# Redesigning a minibinder for an antibiotic biosynthesis monooxygenase

Our target was an antibiotic biosynthesis monooxygenase from Sphingomonadales.

Target sequence: MIIITGSASIAEESMAEALRIGCEHSARSRSEPGCISHNCYIDAEDRNVIRFYEQWQDMAAVQGHFAVPESQQFVGQINALADSPPKIELFRAEALDAPF

Starting binder: SEVQRLQRELRPELERIARSTEGARTKDQADIVLAALLMAEFALSYISEKAKKRGVPEELRTTPELAEIIEGLFDRLAEVAAEIAQ

Backbone model:
Amino acid sequence: MIIITGSASIAEESMAEALRIGCEHSARSRSEPGCISHNCYIDAEDRNVIRFYEQWQDMAAVQGHFAVPESQQFVGQINALADSPPKIELFRAEALDAPF
Amino acid sequence: SEVQRLQRELRPELERIARSTEGARTKDQADIVLAALLMAEFALSYISEKAKKRGVPEELRTTPELAEIIEGLFDRLAEVAAEIAQ
């Protein structure tokens, strides 16, 4: 499993637009092959930060996701709205069987 | 210029990404190189979008130094792919 985390600092006047395009991107992404989850959030302690949390089956699914034209458009839109370089991180992960 | 400032701010991050891909020789390391390439492409897209918004001509939206970093990541991915195919 691949986990992707993303964050962007967005000026207050642009946050409503960022959330709209972010939620549309997440919804579209959830129907893609190999998408396990994809969601958009506001940072609870910094309301000028939009965050993404994504789970993908494997790296092939991730590559397919970023090849989708609408995903490439989303990246451009977020970069245009961000007031500093967005942060993206990828992790290879395995879900643990928690006894609790 | 503001483009030059943005490039100075992103350059250390791109250099860190490039260093993390040195020595990749396995399928797991190929995934790391692909992740680094994705991160570098995002950084270049950010620079391009800010330059475009300010009307900077396309030929001035990246630098030779950033282009070299991206080209090096492509070369590294090709090397790992060739080793995996053997």

Every structure and binding outcome here is a prediction from a modelled interface, not a measurement.

## Along the binder's second helix

We began with S45->N, at a binder serine that hydrogen-bonded to target N79. The mutation was predicted to improve binding, and this design became the incumbent, the best so far and the basis for the next step. Asparagine kept the bond and also reached target V75, so its extra length probably helped.

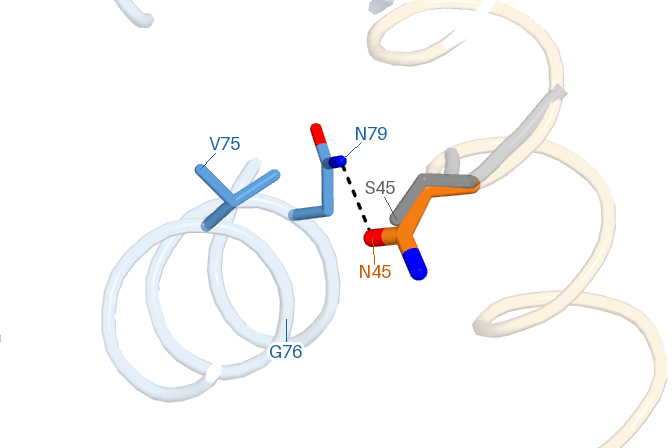
S45->N, with the old side chain gray, the new one orange, and target V75, G76 and N79 blue. Here and below, any dashes link polar atoms that lie close in one sampled model; some don't hold up in repeat predictions, and the text doesn't count them.

Next came K52->N, at a lysine with no lasting hold on the target. It was predicted to impair binding and was dropped. The asparagine found no partner either, and although binder Y46 lost touch with target A82, the contacts offered no clear explanation.

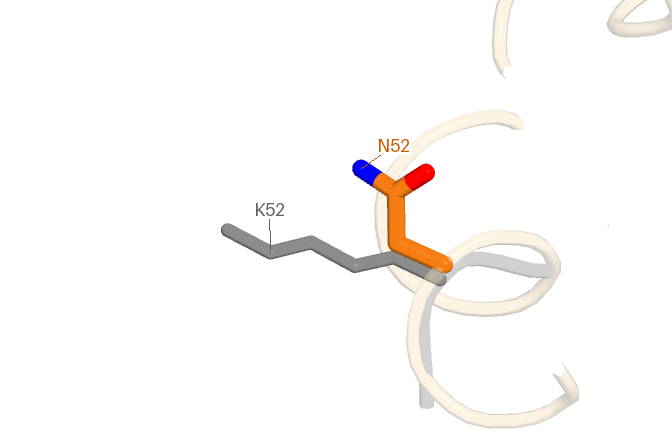
K52->N, with no target residue near enough to draw.

L38->E replaced a leucine that rested against target F66. This step was predicted to destabilize the complex severely, and the binder could no longer be placed reliably. Burying a charge beside an aromatic ring was the likely cost.

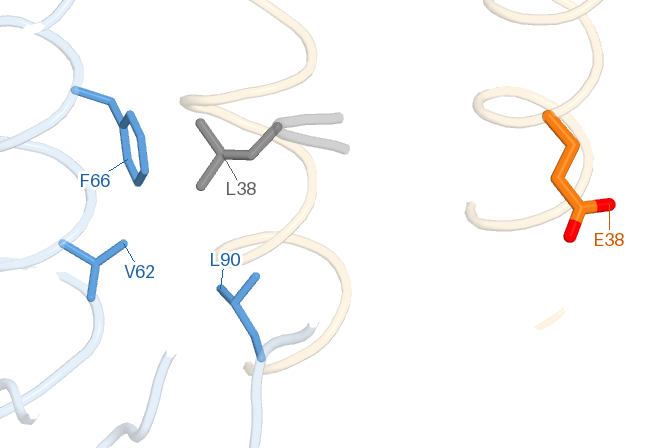
L38->E, laid onto the earlier pose, with target V62, F66 and L90.

## Around target G76, N79 and A80

Binder E49 lay across target G76, N79 and A80. What did E49->Y do? It was predicted to impair binding greatly. Tyrosine only grazed target N79, and binder F42, N45 and Y46 each lost an interaction, suggesting that the ring fitted poorly against this target helix.

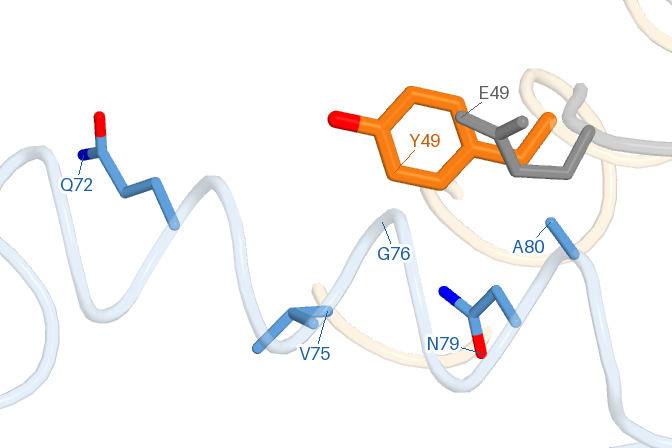
E49->Y beside target Q72, V75, G76, N79 and A80.

L38->V/E49->L changed that same glutamate along with the leucine on target F66. The prediction was a much less stable complex. Valine still met target F66, while the new leucine touched target G76 and N79 but missed A80. Either reduced bulk at 38 or lost polarity at 49 could have been responsible.

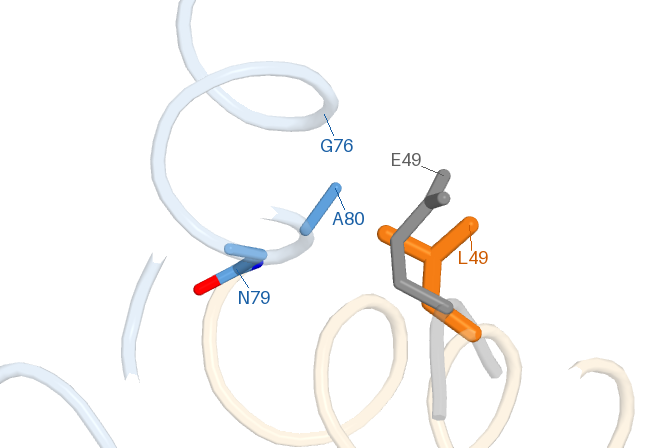
E49->L facing target G76, N79 and A80.

E49->K reversed the charge lying over that patch. This, too, was predicted to impair binding sharply. Lysine kept the glutamate's partners, and binder L38 gained target L90, but binder N45 left target V75, and binder Y46 lost target A82 and its hydrogen bond to the S84 backbone. Perhaps the positive charge shifted how the helix sat.

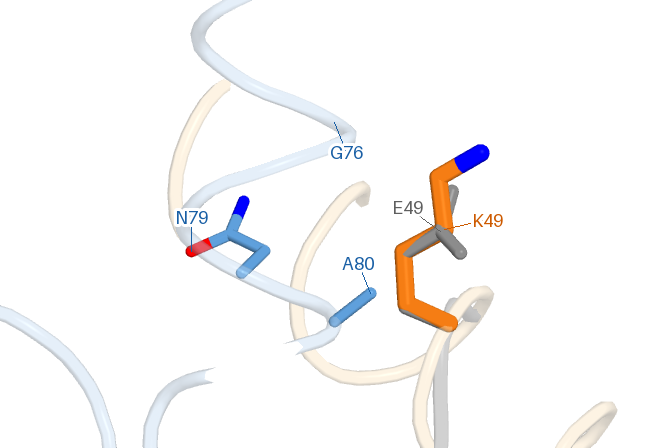
E49->K with target G76, N79 and A80.

N45->S/E49->Q altered the asparagine on target V75 and N79, plus the glutamate one turn along. Together they were predicted to destabilize the complex, so the incumbent still carried only S45->N. Glutamine preserved the contacts at 49, but serine gave up target V75, and binder Y46 loosened as in the previous step. Undoing the first mutation may have contributed.

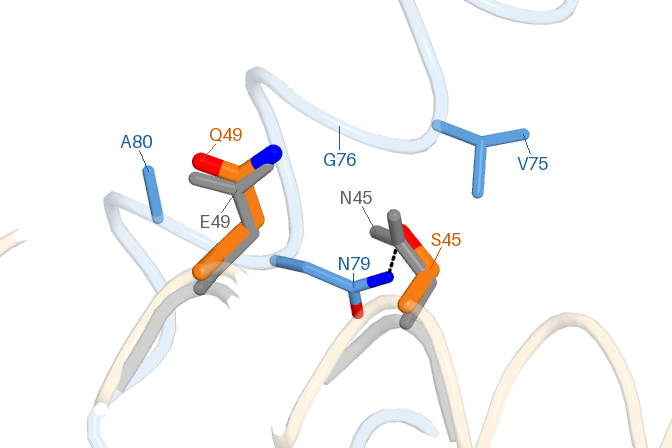
N45->S/E49->Q near target V75, G76, N79 and A80.

## The target's 82–86 loop and the strand beyond

M39->D/Y46->N replaced a methionine touching target I88 and a tyrosine spread over target N79, A82, S84, P85 and P86. The pair was predicted to impair binding badly, and no trustworthy pose emerged. Losing the broad ring and placing a short acid by an isoleucine were both plausible causes.

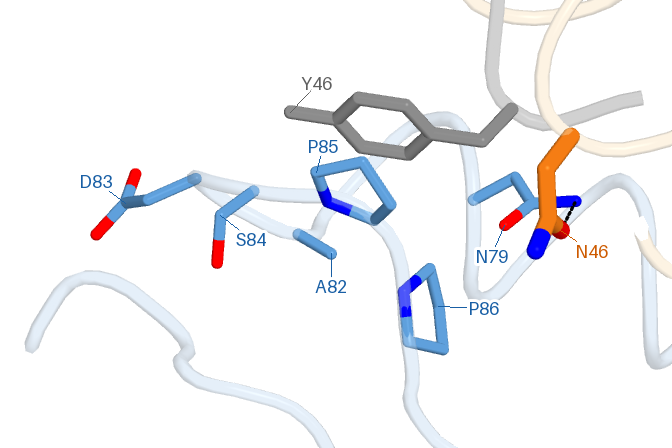
Y46->N with target N79 and the loop from A82 to P86.

D28->Q/Y46->L exchanged that tyrosine along with an aspartate salt-bridged to target R92. Again the complex was predicted to be greatly destabilized, with the binder's position uncertain. Leucine may have been too small to cover the loop, though removing the aspartate's charge could also have mattered.

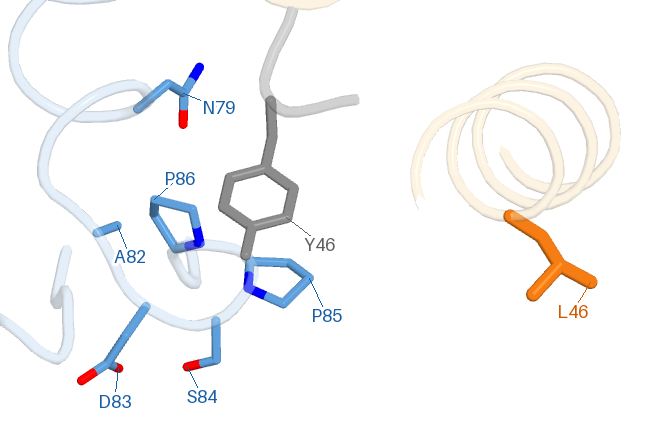
Y46->L, laid onto the earlier pose, with target N79 and A82 through P86.

Then came M39->K/E49->Q, at the methionine on target I88 and the glutamate on target G76, N79 and A80. This step was predicted to improve binding greatly, and both mutations joined N45 in the new incumbent. Lysine touched target L90 as well as I88, glutamine kept the existing contacts, and binder L6 met target P85. Lysine's long hydrocarbon stem can lie on nonpolar residues while its charge stays in water, which may have happened here, but this step alone could not divide the credit.

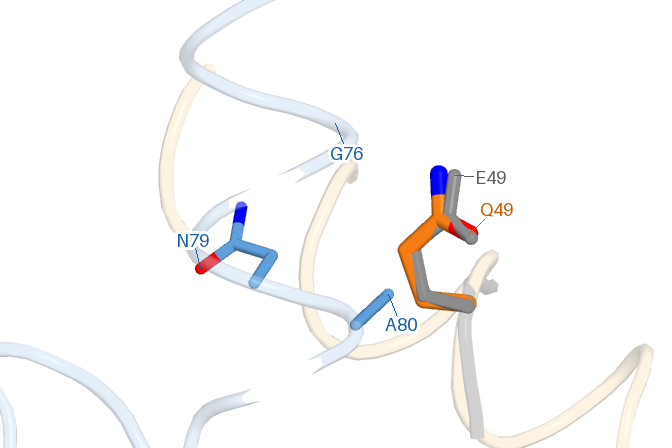
E49->Q against target G76, N79 and A80.

A35->I/K50->Y changed an alanine against target L90 and a lysine hydrogen-bonded to the target backbone at N79, A80 and A82. A large destabilization was predicted. Isoleucine added target M59, but tyrosine made no stable contact, and binder L6, K39 and N45 each lost a partner. Crowding at 35, the missing backbone bonds, or both might explain it.

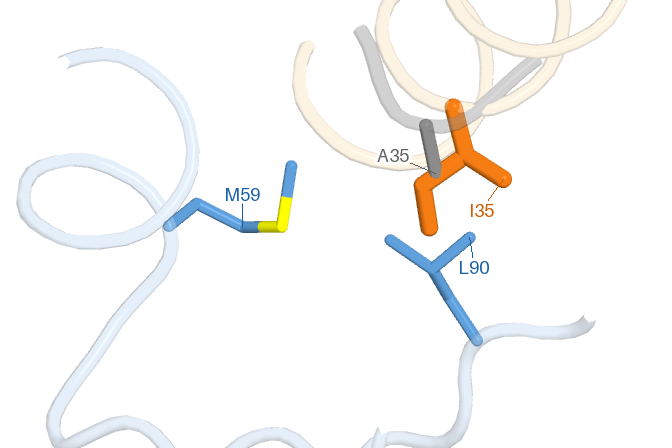
A35->I beside target M59 and L90.

D31->Y put a ring where an aspartate had touched target M59. It was predicted to impair binding severely, even though tyrosine kept M59 and added target I2 and R92. Meanwhile, target L90 traded binder K39 for L38. The bulk may have displaced the helix, or the acid may have been useful near target R92.

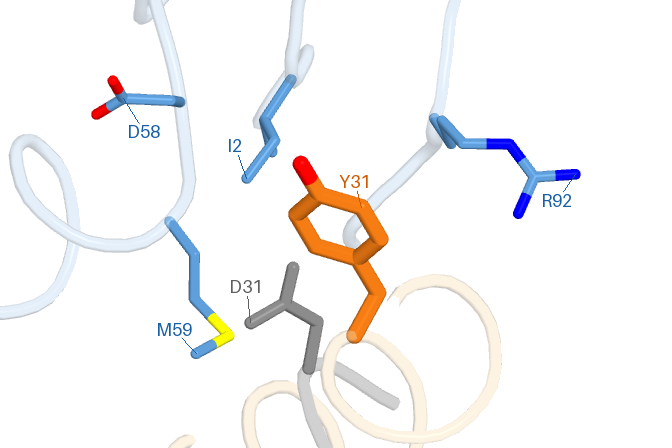
D31->Y among target I2, D58, M59 and R92.

## The target's helices

Q49->S shortened the glutamine lying on target G76, N79 and A80. Predicted binding hardly moved, and the incumbent stayed. Serine merely brushed target N79 and A80, so close packing at 49 seemed dispensable, at least with binder K39 present.

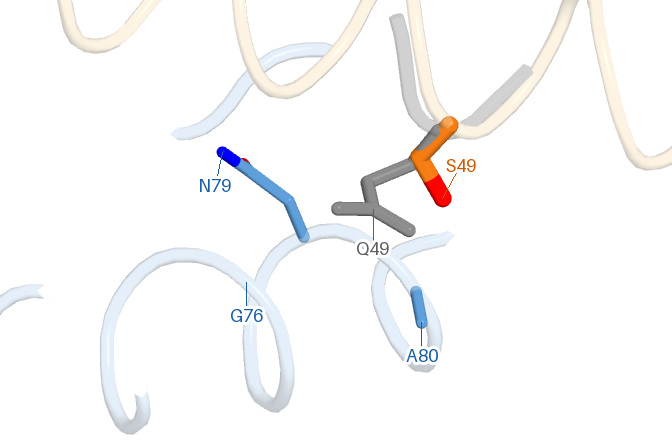
Q49->S opposite target G76, N79 and A80.

N45->S/K50->R replaced the asparagine on target V75 and N79 and the lysine bonded to the nearby target backbone. The complex was predicted to be about as stable as before, and neither mutation was kept. Serine still bonded to target N79, while arginine switched to the backbone of target D83, possibly compensating for the lysine's lost bonds.

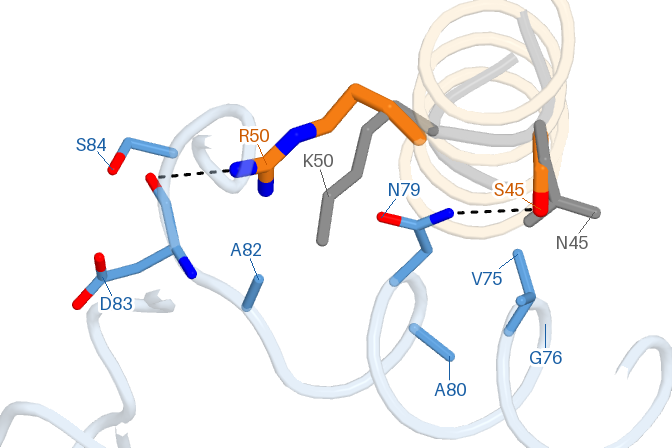
N45->S/K50->R with target V75, N79, A80, A82 and D83.

L38->F/F42->W enlarged the leucine on target F66 and the phenylalanine on target V75, N79, P86 and I88. Binding was predicted to stay level, leaving the incumbent in place. The new phenylalanine added target M59, V62 and Q63, and tryptophan gained target F74 and another hydrogen bond to N79 but left P86. Binder L34 and Q49 lost target Q63 and G76, respectively, so gains and losses may have cancelled.

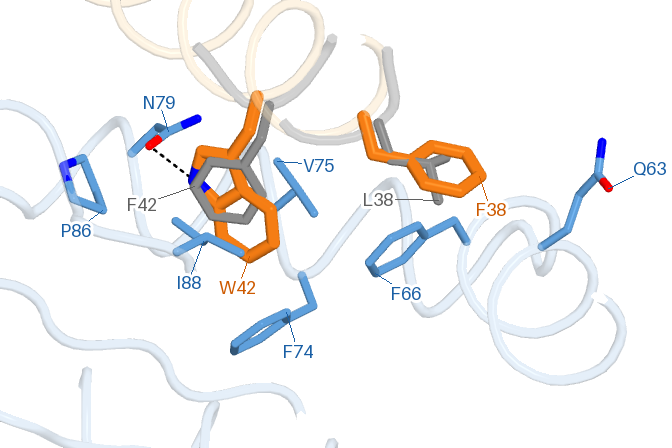
L38->F/F42->W among target Q63, F66, F74, V75, N79, P86 and I88.

## From target L90 back to N79

A35->K lengthened the alanine facing target L90. On its own, it was predicted to destabilize the complex greatly. Yet lysine kept that contact, bonded to the L90 backbone and formed a salt bridge with target E89. Its neighbours offered a clue: binder K39 lost target L90 and bonded to the I88 backbone, while binder L10 replaced L6 on target P85. A large residue here probably disturbed the surrounding fit.

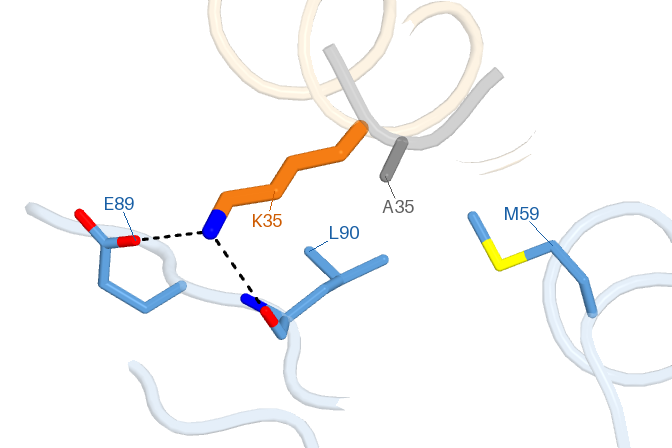
A35->K next to target M59, E89 and L90.

A35->M/Y46->S changed the same alanine and the tyrosine covering the target loop. The mutations were predicted to impair binding heavily. Methionine reached target M59, L90 and F91, serine held only a hydrogen bond to target N79, and binder K39 left target I88 and L90. Binder K27 also came near the like-charged target R92. Both crowding and the missing ring were plausible causes.

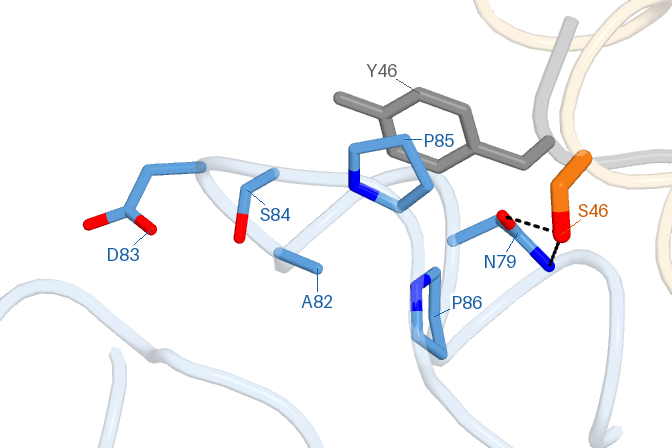
Y46->S with target N79 and residues A82 through P86.

Q49->E/V56->D restored the acid over target G76, N79 and A80 and replaced a binder loop valine with no persistent target contact. Predicted stability was essentially unchanged, and the incumbent held. Glutamate retained target N79 and A80 while aspartate stayed unengaged, suggesting little preference between acid and amide at 49.

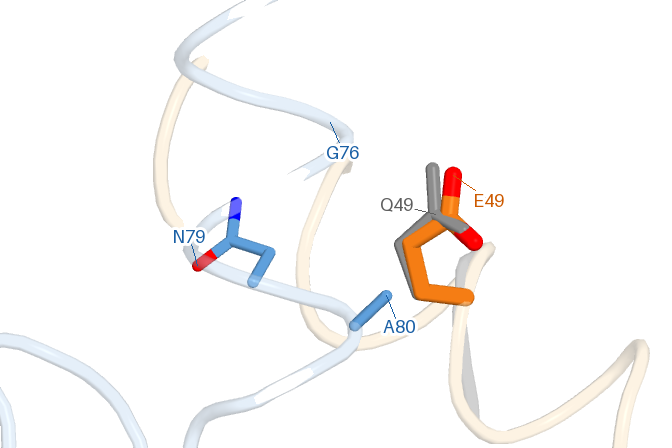
Q49->E alongside target G76, N79 and A80.

N45->S/Q49->E reverted the asparagine on target V75 and N79 and the glutamine on target G76, N79 and A80. It was predicted neither to improve nor to impair binding appreciably, so the incumbent remained. Serine kept only the N79 bond, and glutamate kept the glutamine's partners. Notice that this variant differed from the start only by M39->K, which pointed to that mutation as the main source of the predicted gain.

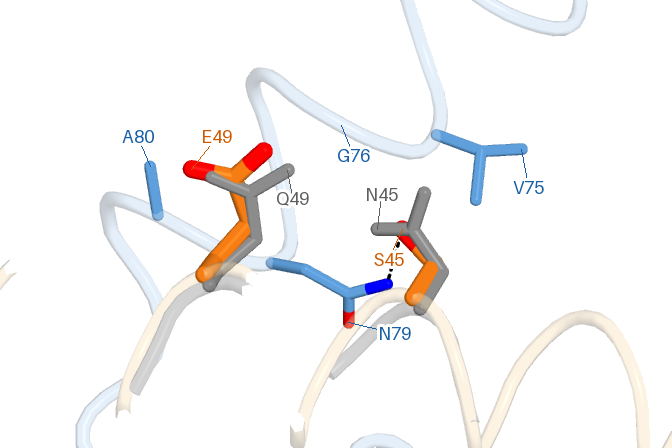
N45->S/Q49->E beside target V75, G76, N79 and A80.

## The whole interface

The best design carried M39->K/N45 and Q49 on its second helix, the product of S45->N followed by M39->K/E49->Q. Its interface was modelled with confidence, and it was predicted to bind far better than the start.

Final binder: SEVQRLQRELRPELERIARSTEGARTKDQADIVLAALLKAEFALNYISQKAKKRGVPEELRTTPELAEIIEGLFDRLAEVAAEIAQ

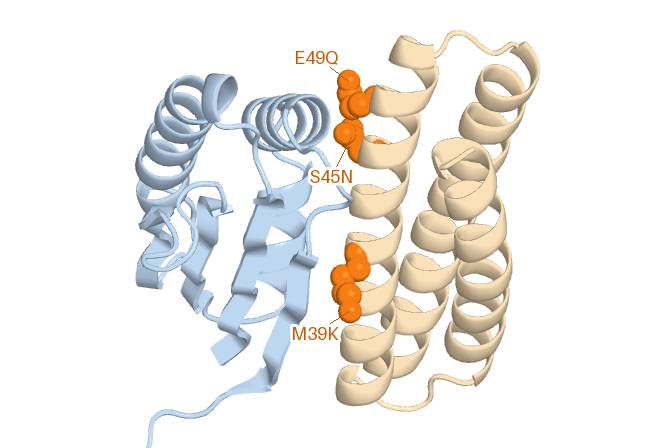
The final complex, with the target pale blue, the binder pale orange and the changed side chains as orange spheres.

So what did this target want? Above all, the predictions favored lysine at binder position 39, lying across target I88 and L90, with a small alanine at 35. They favored sizeable hydrophobic residues at 38 and 42, against target F66, V75 and I88, though enlarging both brought no advantage.

They also favored keeping binder Y46 on the target loop, D28 by target R92, and lysine or arginine at 50 to bond with the target backbone, although these positions changed only in paired mutations. At binder position 45, a hydrogen-bonding partner for target N79 served well, and asparagine's edge over serine showed only before K39 arrived. With K39 present, position 49 accepted glutamine, glutamate or serine.

The predictions argued against an acid at binder position 38, bulk at 35, tyrosine at 31 and asparagine at 52, and against tyrosine or lysine at 49, both tried only alongside M39. New contacts often failed to improve predicted binding when neighbouring residues lost theirs.